# Side-chain substitutions in a minibinder against SixA

A surface that mixes charged groups, polar amides and nonpolar patches poses a hard chemical problem. A binder must cover the greasy parts while compensating for the water it strips from the polar ones. The phosphohistidine phosphatase SixA from Simiduia presented such a surface to a helical minibinder of 85 residues.

Target sequence: MARTKLYILRHGEAQMQAATDAARQLTNFGRRQARAQAACFKPELALVEQVYVSPFLRAQQTADELFAELSGATNACRHEAAWLTPDVAIEQVIRGLEPVIAGAPVLLVSHQPLVSQLISFLSDTPVWQVSMDTASLAYLEVSVLAKGLAELKSITPALVPR

Starting binder: SAAEEIKKDISDLLAKARKGELTPEEFEDAALDIFKKMAEALKAKGVELSDDDKLKFLILIFDMYKSGDVGFGENGFFKDKFSKI

The two are predicted to dock like this:
Amino acid sequence: MARTKLYILRHGEAQMQAATDAARQLTNFGRRQARAQAACFKPELALVEQVYVSPFLRAQQTADELFAELSGATNACRHEAAWLTPDVAIEQVIRGLEPVIAGAPVLLVSHQPLVSQLISFLSDTPVWQVSMDTASLAYLEVSVLAKGLAELKSITPALVPR
Amino acid sequence: SAAEEIKKDISDLLAKARKGELTPEEFEDAALDIFKKMAEALKAKGVELSDDDKLKFLILIFDMYKSGDVGFGENGFFKDKFSKI
Repeated sequence: MARTKLYILRHGEAQMQAATDAARQLTNFGRRQARAQAACFKPELALVEQVYVSPFLRAQQTADELFAELSGATNACRHEAAWLTPDVAIEQVIRGLEPVIAGAPVLLVSHQPLVSQLISFLSDTPVWQVSMDTASLAYLEVSVLAKGLAELKSITPALVPR
Repeated sequence: SAAEEIKKDISDLLAKARKGELTPEEFEDAALDIFKKMAEALKAKGVELSDDDKLKFLILIFDMYKSGDVGFGENGFFKDKFSKI
């Protein structure tokens, strides 16, 4: 009956060159994307109580920019979540989400292909219809954490000039 | 090599799709055929791909189609698997 507001953010644009994939950093454009999304959705994101962020540097930096923009408007707790890295199996993502979906709004900061796969699973939307460009913010309402039992409300790209 | 052939197949698929030559169903079917070829090459090297990997492959192909990018294997997810072919 009660629905949990679930926000899913793909990290901002990242540099191609790094010692490892996990160490790839945001570009200046990627940082601006994250700040723009945080500014655009400040009233909604201010209500988020828990934020889960992939340990990969580009996701952590996206969260850094988001929290900097929200500043005093947010009291959310931020957590590093290993179950949000790019190639995690959908079953493991769902297991990580189970204790998190408890009524209060939640934000996940993660990567493709995970973000589109998760949205598709929860909303029963074909994966090719789930467009998640860098720094896109998806909003879902989750009643039960199972296949097809969430409603996809919107996917909003970051509208930032290069 | 098998990796080079698969990359070419992906490039050819994206080019055909961008010309408007494929329905959504035809695009998906062609992408799945490429996934099967990749899975067979990896199986020959002792690596098994899952149904989960299949969905991830489709997502990445669609992302390449939307972005206009033609690169594959540089985004980290399939890079390690491709190195084994």

All structures and outcomes here were computed, and none was measured in an experiment. At each step, a script made one or more substitutions in the template, meaning the best design up to that point.

## Step 1: D63S

D63S, in the binder's third helix, lowered predicted affinity. Asp63 had formed a hydrogen bond with the target's Gln112. Serine is shorter and uncharged, so it may have been unable to replace that bond, but the variant could not be placed reliably enough to check. The starting design remained the template.

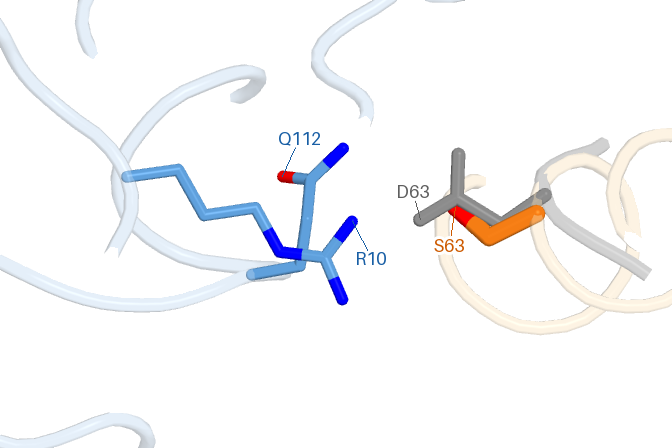
D63S near target Arg10 and Gln112, with the old side chain in gray, the new one in orange and target residues in blue. Only one of the repeated predictions is pictured each time, with dashes for its possible hydrogen bonds; the discussion ignores those that don't recur across predictions.

## Step 2: L55Q and F72P

With L55Q in helix 3 and F72P in helix 4, predicted affinity rose. Leu55 had only grazed target Gln117, whereas glutamine hydrogen-bonded to it and lay against target Val127. Position 72 made no consistent contact as either residue. Matching one amide with another is a plausible source of the gain, although neither substitution was tested alone. Both entered the template.

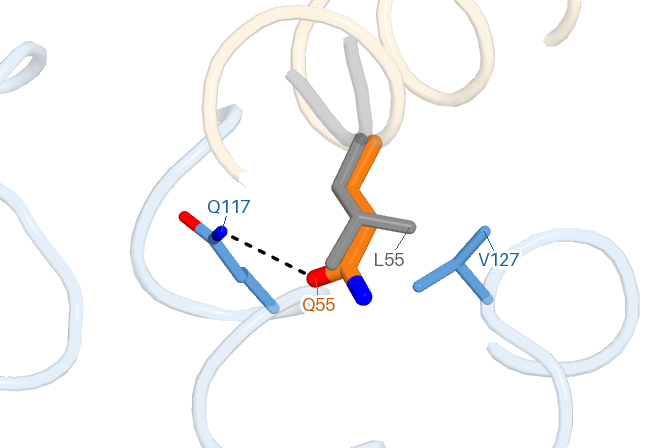
L55Q beside target Gln117 and Val127.

## Step 3: D52N

D52N, in helix 3, made predicted affinity fall and was discarded. Asp52 had rested against target Ala89 and hydrogen-bonded to Gln117 and the backbone of Ile90. Of these contacts, asparagine kept only the bond to Gln117. Elsewhere, binder Glu28 left target Trp128, and binder Asp63 exchanged its bond to Gln112 for a salt bridge with Arg10. Removing a negative charge near the target's Glu91 evidently did not compensate.

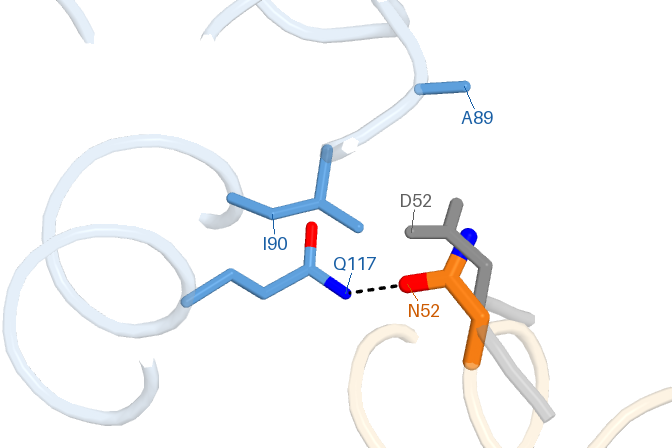
D52N with target Ala89, Ile90 and Gln117.

## Step 4: L58V, I59M, L60I and F77L

Combining L58V, I59M, L60I and F77L sent predicted affinity sharply down. In the template, Ile59 nestled among target Pro113, Ser116, Gln117 and Val127, and Leu60 also met Pro113. Binder Leu58 and Phe77 made only glancing contacts. The variant had no trustworthy bound arrangement, so the loss could not be traced to one residue. All four replacements were nonpolar, which suggests that shape mattered as well as hydrophobicity. None was kept.

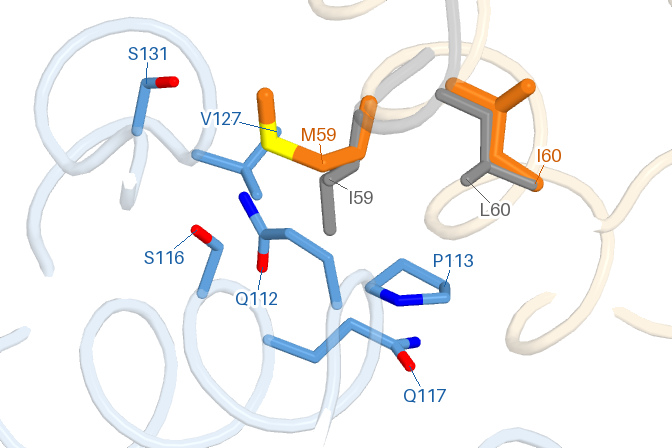
I59M and L60I facing target Pro113, Ser116, Gln117 and Val127.

## Step 5: L60M and F77H

L60M with F77H left predicted affinity about level, and the template stood. Methionine gave up the contact that Leu60 had made with target Pro113, while His77 turned a faint touch on target Asp87 into a closer contact with a hydrogen bond. The loss and gain may have cancelled, or both may have mattered little.

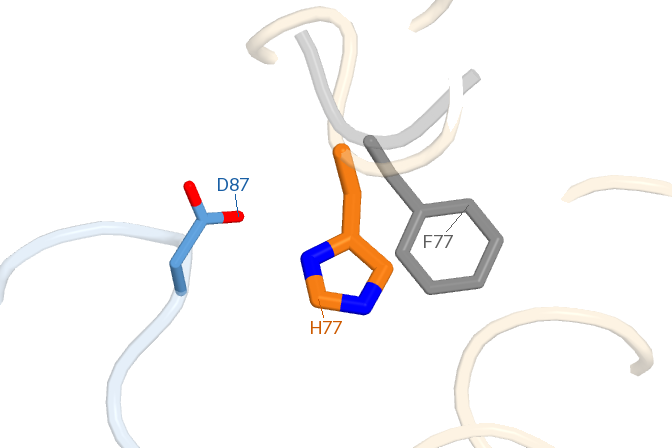
F77H next to target Asp87.

## Step 6: D80K

The charge reversal D80K, in helix 4, produced a large rise in predicted affinity. Asp80 had lacked a stable partner on the target, but lysine formed a salt bridge with Asp87 in a target loop. Binder Glu74 also reached target Met16, while binder Lys66 lost its hydrogen bond to Ser131. A long, positive side chain probably helped both by adding attraction and by removing a negative charge from an acidic neighbourhood. This variant became the template.

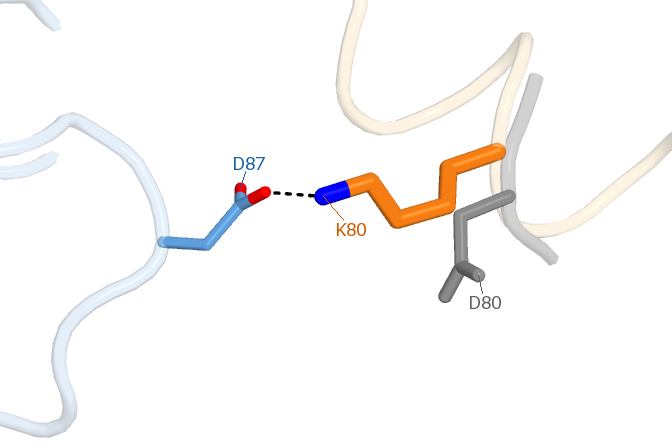
D80K and target Asp87.

## Step 7: F27M, E48N, G73D and G76I

Together, F27M, E48N, G73D and G76I raised predicted affinity, and all four were carried forward. Position 27 in helix 2 and position 48 in a loop stayed out of the interface. In helix 4, two glycines gave way to side chains that reached the target. Asp73 formed salt bridges with Arg10, Arg24 and Arg58, though it also lay near the like-charged Asp21, and Ile76 leaned against that same Asp21. Binder Pro24 and Pro72 gained contacts with target Trp128 and Met16, respectively. This step alone could not show which substitution mattered.

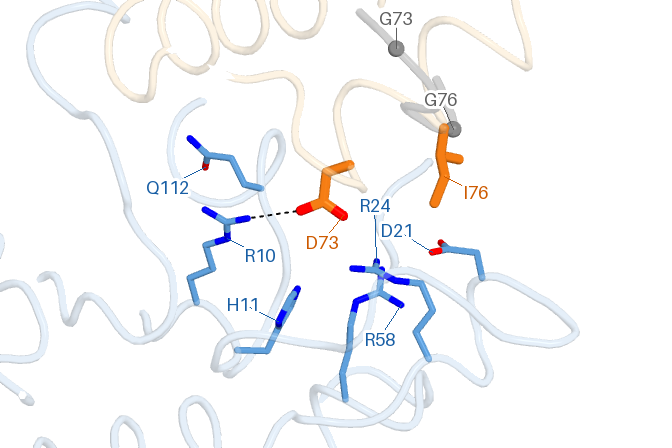
G73D and G76I among target Arg10, Asp21, Arg24 and Arg58, with the old binder overlaid on the new pose.

## Step 8: F77Q

After F77Q, in helix 4, predicted affinity fell. Phe77 had no persistent target contact in this template, and glutamine merely brushed target Asp21, Pro86, Gln112 and Pro113. These contacts did not explain the decline. A ring here may support the binder's own structure, which would fit the earlier tolerance of histidine. Phenylalanine stayed.

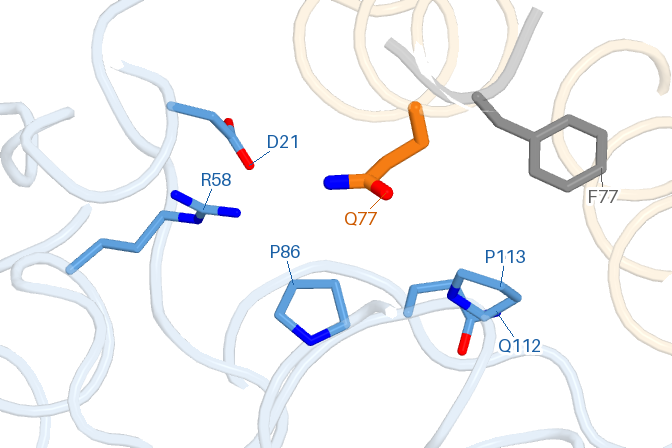
F77Q near target Asp21, Pro86, Gln112 and Pro113.

## Step 9: I10V and D52N

Pairing I10V with D52N reduced predicted affinity, so neither was adopted. Position 10, in helix 1, did not engage the target. This time Asn52 preserved the contacts with target Ala89, Ile90 and Gln117 and added a hydrogen bond to Glu91. Taken with step 3, the result suggests that aspartate's charge supplied something a neutral amide could not, even with the same partners.

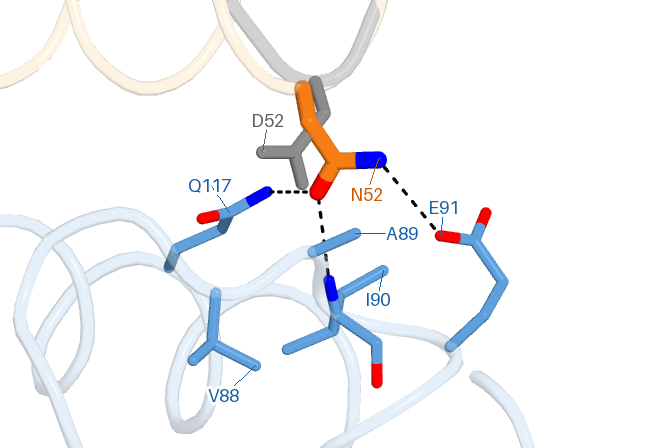
D52N alongside target Ala89, Ile90, Glu91 and Gln117.

## Step 10: E5D

E5D made no appreciable difference to predicted affinity. It shortened an acidic side chain in helix 1 without altering its charge, and neither version had a regular partner on the target. The template kept Glu5.

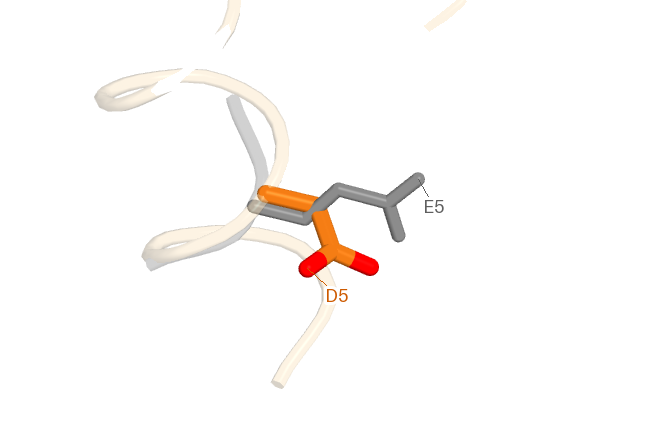
E5D, with no target residue close enough to draw.

## Step 11: M38L and D52N

When M38L accompanied D52N, predicted affinity dropped and the pair was set aside. Position 38, in helix 2, lay outside the interface. Asn52 again hydrogen-bonded to target Glu91, Gln117 and the Ile90 backbone. An internal effect of Leu38 could not be excluded, but the missing carboxylate was the feature shared with steps 3 and 9.

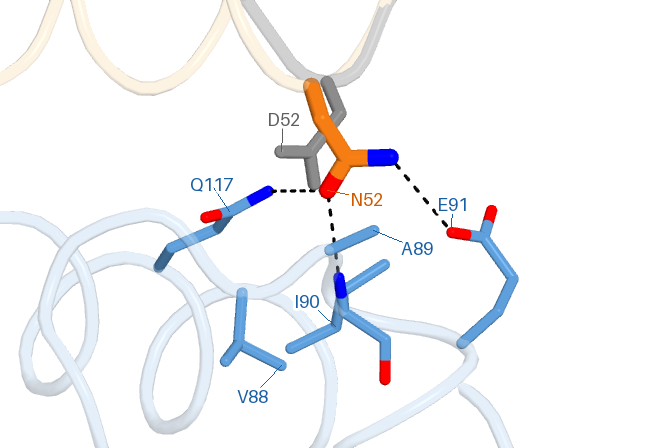
D52N facing target Val88 through Glu91, and Gln117.

## Step 12: K19A

With K19A, predicted affinity held steady. Neither lysine nor alanine at this helix 1 position made lasting contact with SixA, so the charge appeared dispensable for the modelled interface. The template was unchanged.

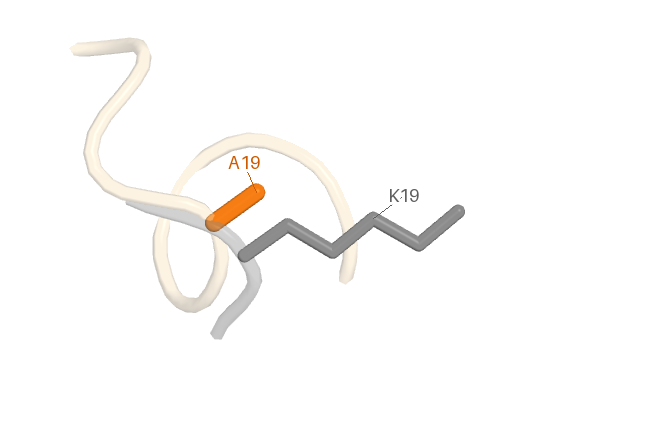
K19A, with no target residue within drawing distance.

## Step 13: D52F

D52F caused a steep fall in predicted affinity and was rejected. Phenylalanine touched target Ile90, but its ring could not reproduce aspartate's hydrogen bonds. The binder shifted, separating its Pro24 from target Trp128 and breaking the bond from its Lys56 to the Val88 backbone. New contacts, including a salt bridge from Lys56 to target Asp87, did not make up the loss. This polar site seemed poorly suited to a bulky, nonpolar group.

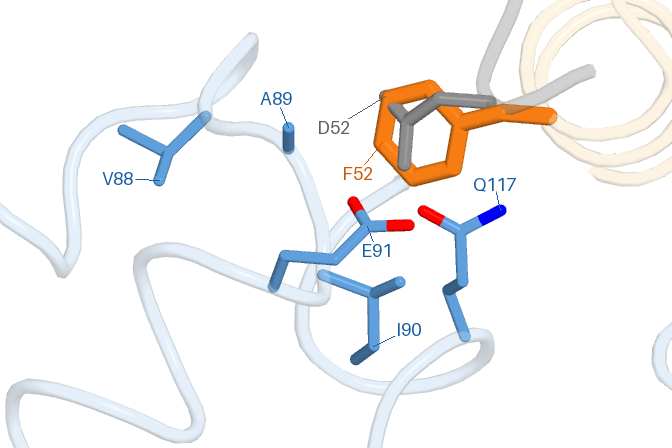
D52F beside target Val88, Ala89, Ile90, Glu91 and Gln117.

## Step 14: D73G

The reversion D73G left predicted affinity essentially unchanged. The salt bridges to target Arg10, Arg24 and Arg58 disappeared, as did binder Pro72's contacts with Met16 and Arg24. The attraction may have been offset by the cost of dehydrating the charges and by repulsion from target Asp21. The gain in step 7 therefore probably owed more to one or more of the other substitutions. Asp73 remained in the template.

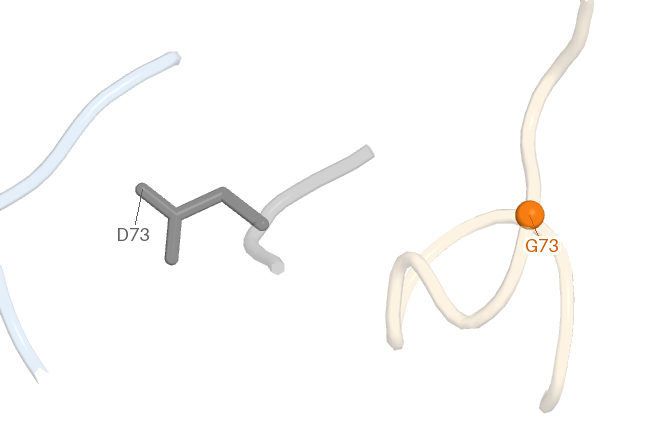
D73G with the old binder overlaid on the new pose and no target residue near enough to show.

## Step 15: D52N and G71A

D52N together with G71A brought predicted affinity down, and both were dropped. Asn52 made the same contacts as in steps 9 and 11. Ala71, in a binder loop, found no target partner, but neighbouring Pro72 lost target Met16 and Arg24, and Asp73 lost its bridge to Arg10. Since those contacts had been expendable in step 14, D52N was the likelier cause.

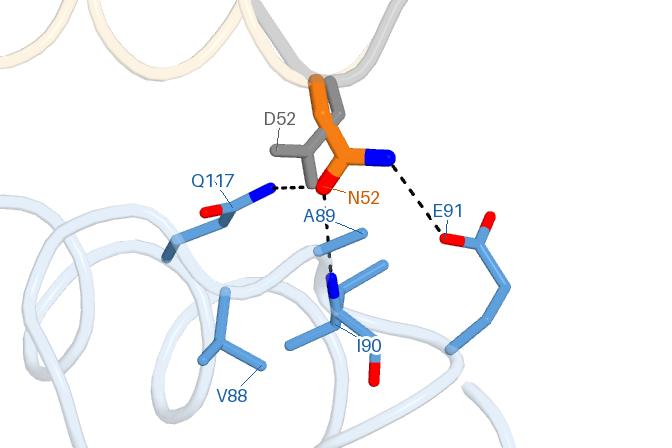
D52N near target Val88, Ala89, Ile90, Glu91 and Gln117.

## Step 16: L58F and K80R

L58F plus K80R lowered predicted affinity, leaving the template as it was. Phe58, like leucine, only skimmed target Val127. Arg80 kept the salt bridge to target Asp87 and added one to Asp21, while binder Pro24 lost contact with Trp128. Either the larger ring or the arginine could have been responsible, and the extra salt bridge did not ensure a gain.

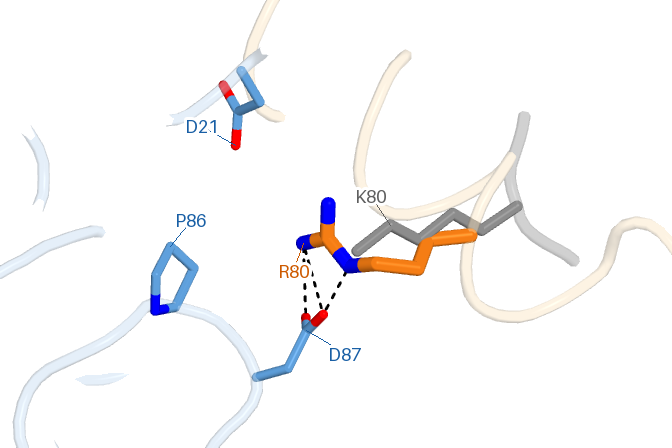
K80R with target Asp21, Pro86 and Asp87.

## Step 17: L58A, I59V, K66R and K80Y

On introducing L58A, I59V, K66R and K80Y, predicted affinity fell, and none was retained. Tyr80 lay against target Asp21 but gave up the Asp87 salt bridge, and the shorter Val59 no longer reached target Gln117. Arg66 added a hydrogen bond to target Ser131, while Ala58 stayed marginal. The losses at positions 80 and 59 were plausible causes, but their effects were not separated.

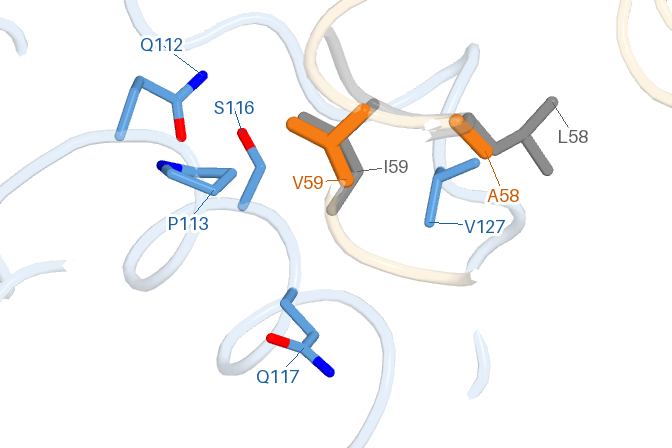
I59V and L58A opposite target Pro113, Ser116, Gln117 and Val127.

## Step 18: Q55H

Q55H kept predicted affinity at about the same level. Histidine maintained glutamine's contact with target Gln117 and added a hydrogen bond to Ser120. That bond may simply have replaced one to water, giving little net benefit. Gln55 stayed in the template.

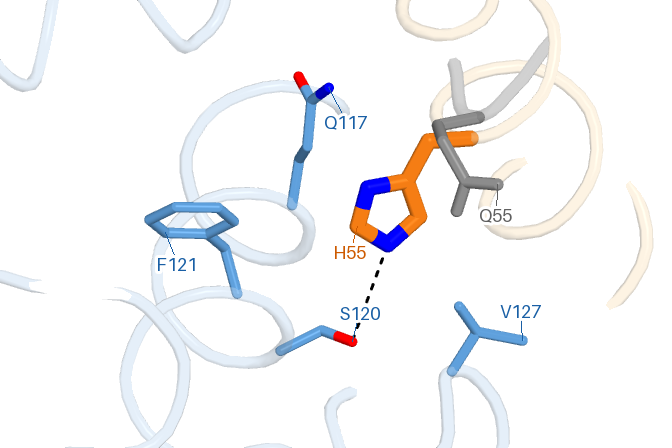
Q55H among target Gln117, Ser120, Phe121 and Val127.

## The resulting design

The best design overall was the template formed in step 7, which carried F27M, E48N, L55Q, F72P, G73D, G76I and D80K. Its predicted affinity was far above that of the starting binder, and its interface was modelled with confidence.

Final binder: SAAEEIKKDISDLLAKARKGELTPEEMEDAALDIFKKMAEALKAKGVNLSDDDKQKFLILIFDMYKSGDVGPDENIFFKKKFSKI

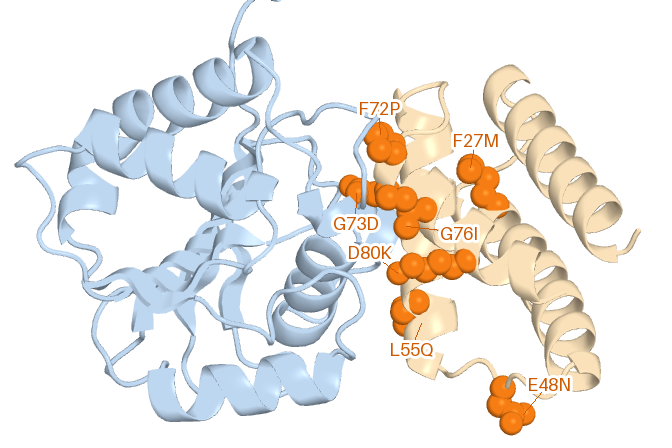
The final complex, with the target in pale blue, the binder in pale orange and side chains that differ from the start as orange spheres.

## What SixA wants from a binder

The predictions favored an interface built around binder helix 3. Position 52 called for aspartate, bonded to target Gln117 and the Ile90 backbone despite the nearby Glu91. Position 63 preferred aspartate to serine opposite target Gln112. Between them, nonpolar Ile59 and Leu60 covered target Pro113, and position 55 accepted glutamine or histidine beside Gln117.

On helix 4, lysine at position 80, paired with target Asp87, gave the clearest gain from a single substitution. Binder Pro72 and Ile76 extended the interface to target Met16, Arg24 and Asp21, while binder Pro24, Glu25, Glu28 and Phe62 gathered around target Trp128, although their individual contributions were not isolated.

The predictions argued against a neutral amide or bulky ring at position 52, glutamine in place of Phe77, and reshaping the nonpolar residues at 58, 59, 60 and 77 all at once. They gave little reward for the salt bridges at position 73 or the substitutions tried alone in helix 1. Charge counted most where it was specifically placed: a carboxylate by the target's Ile90 backbone and a lysine by its Asp87.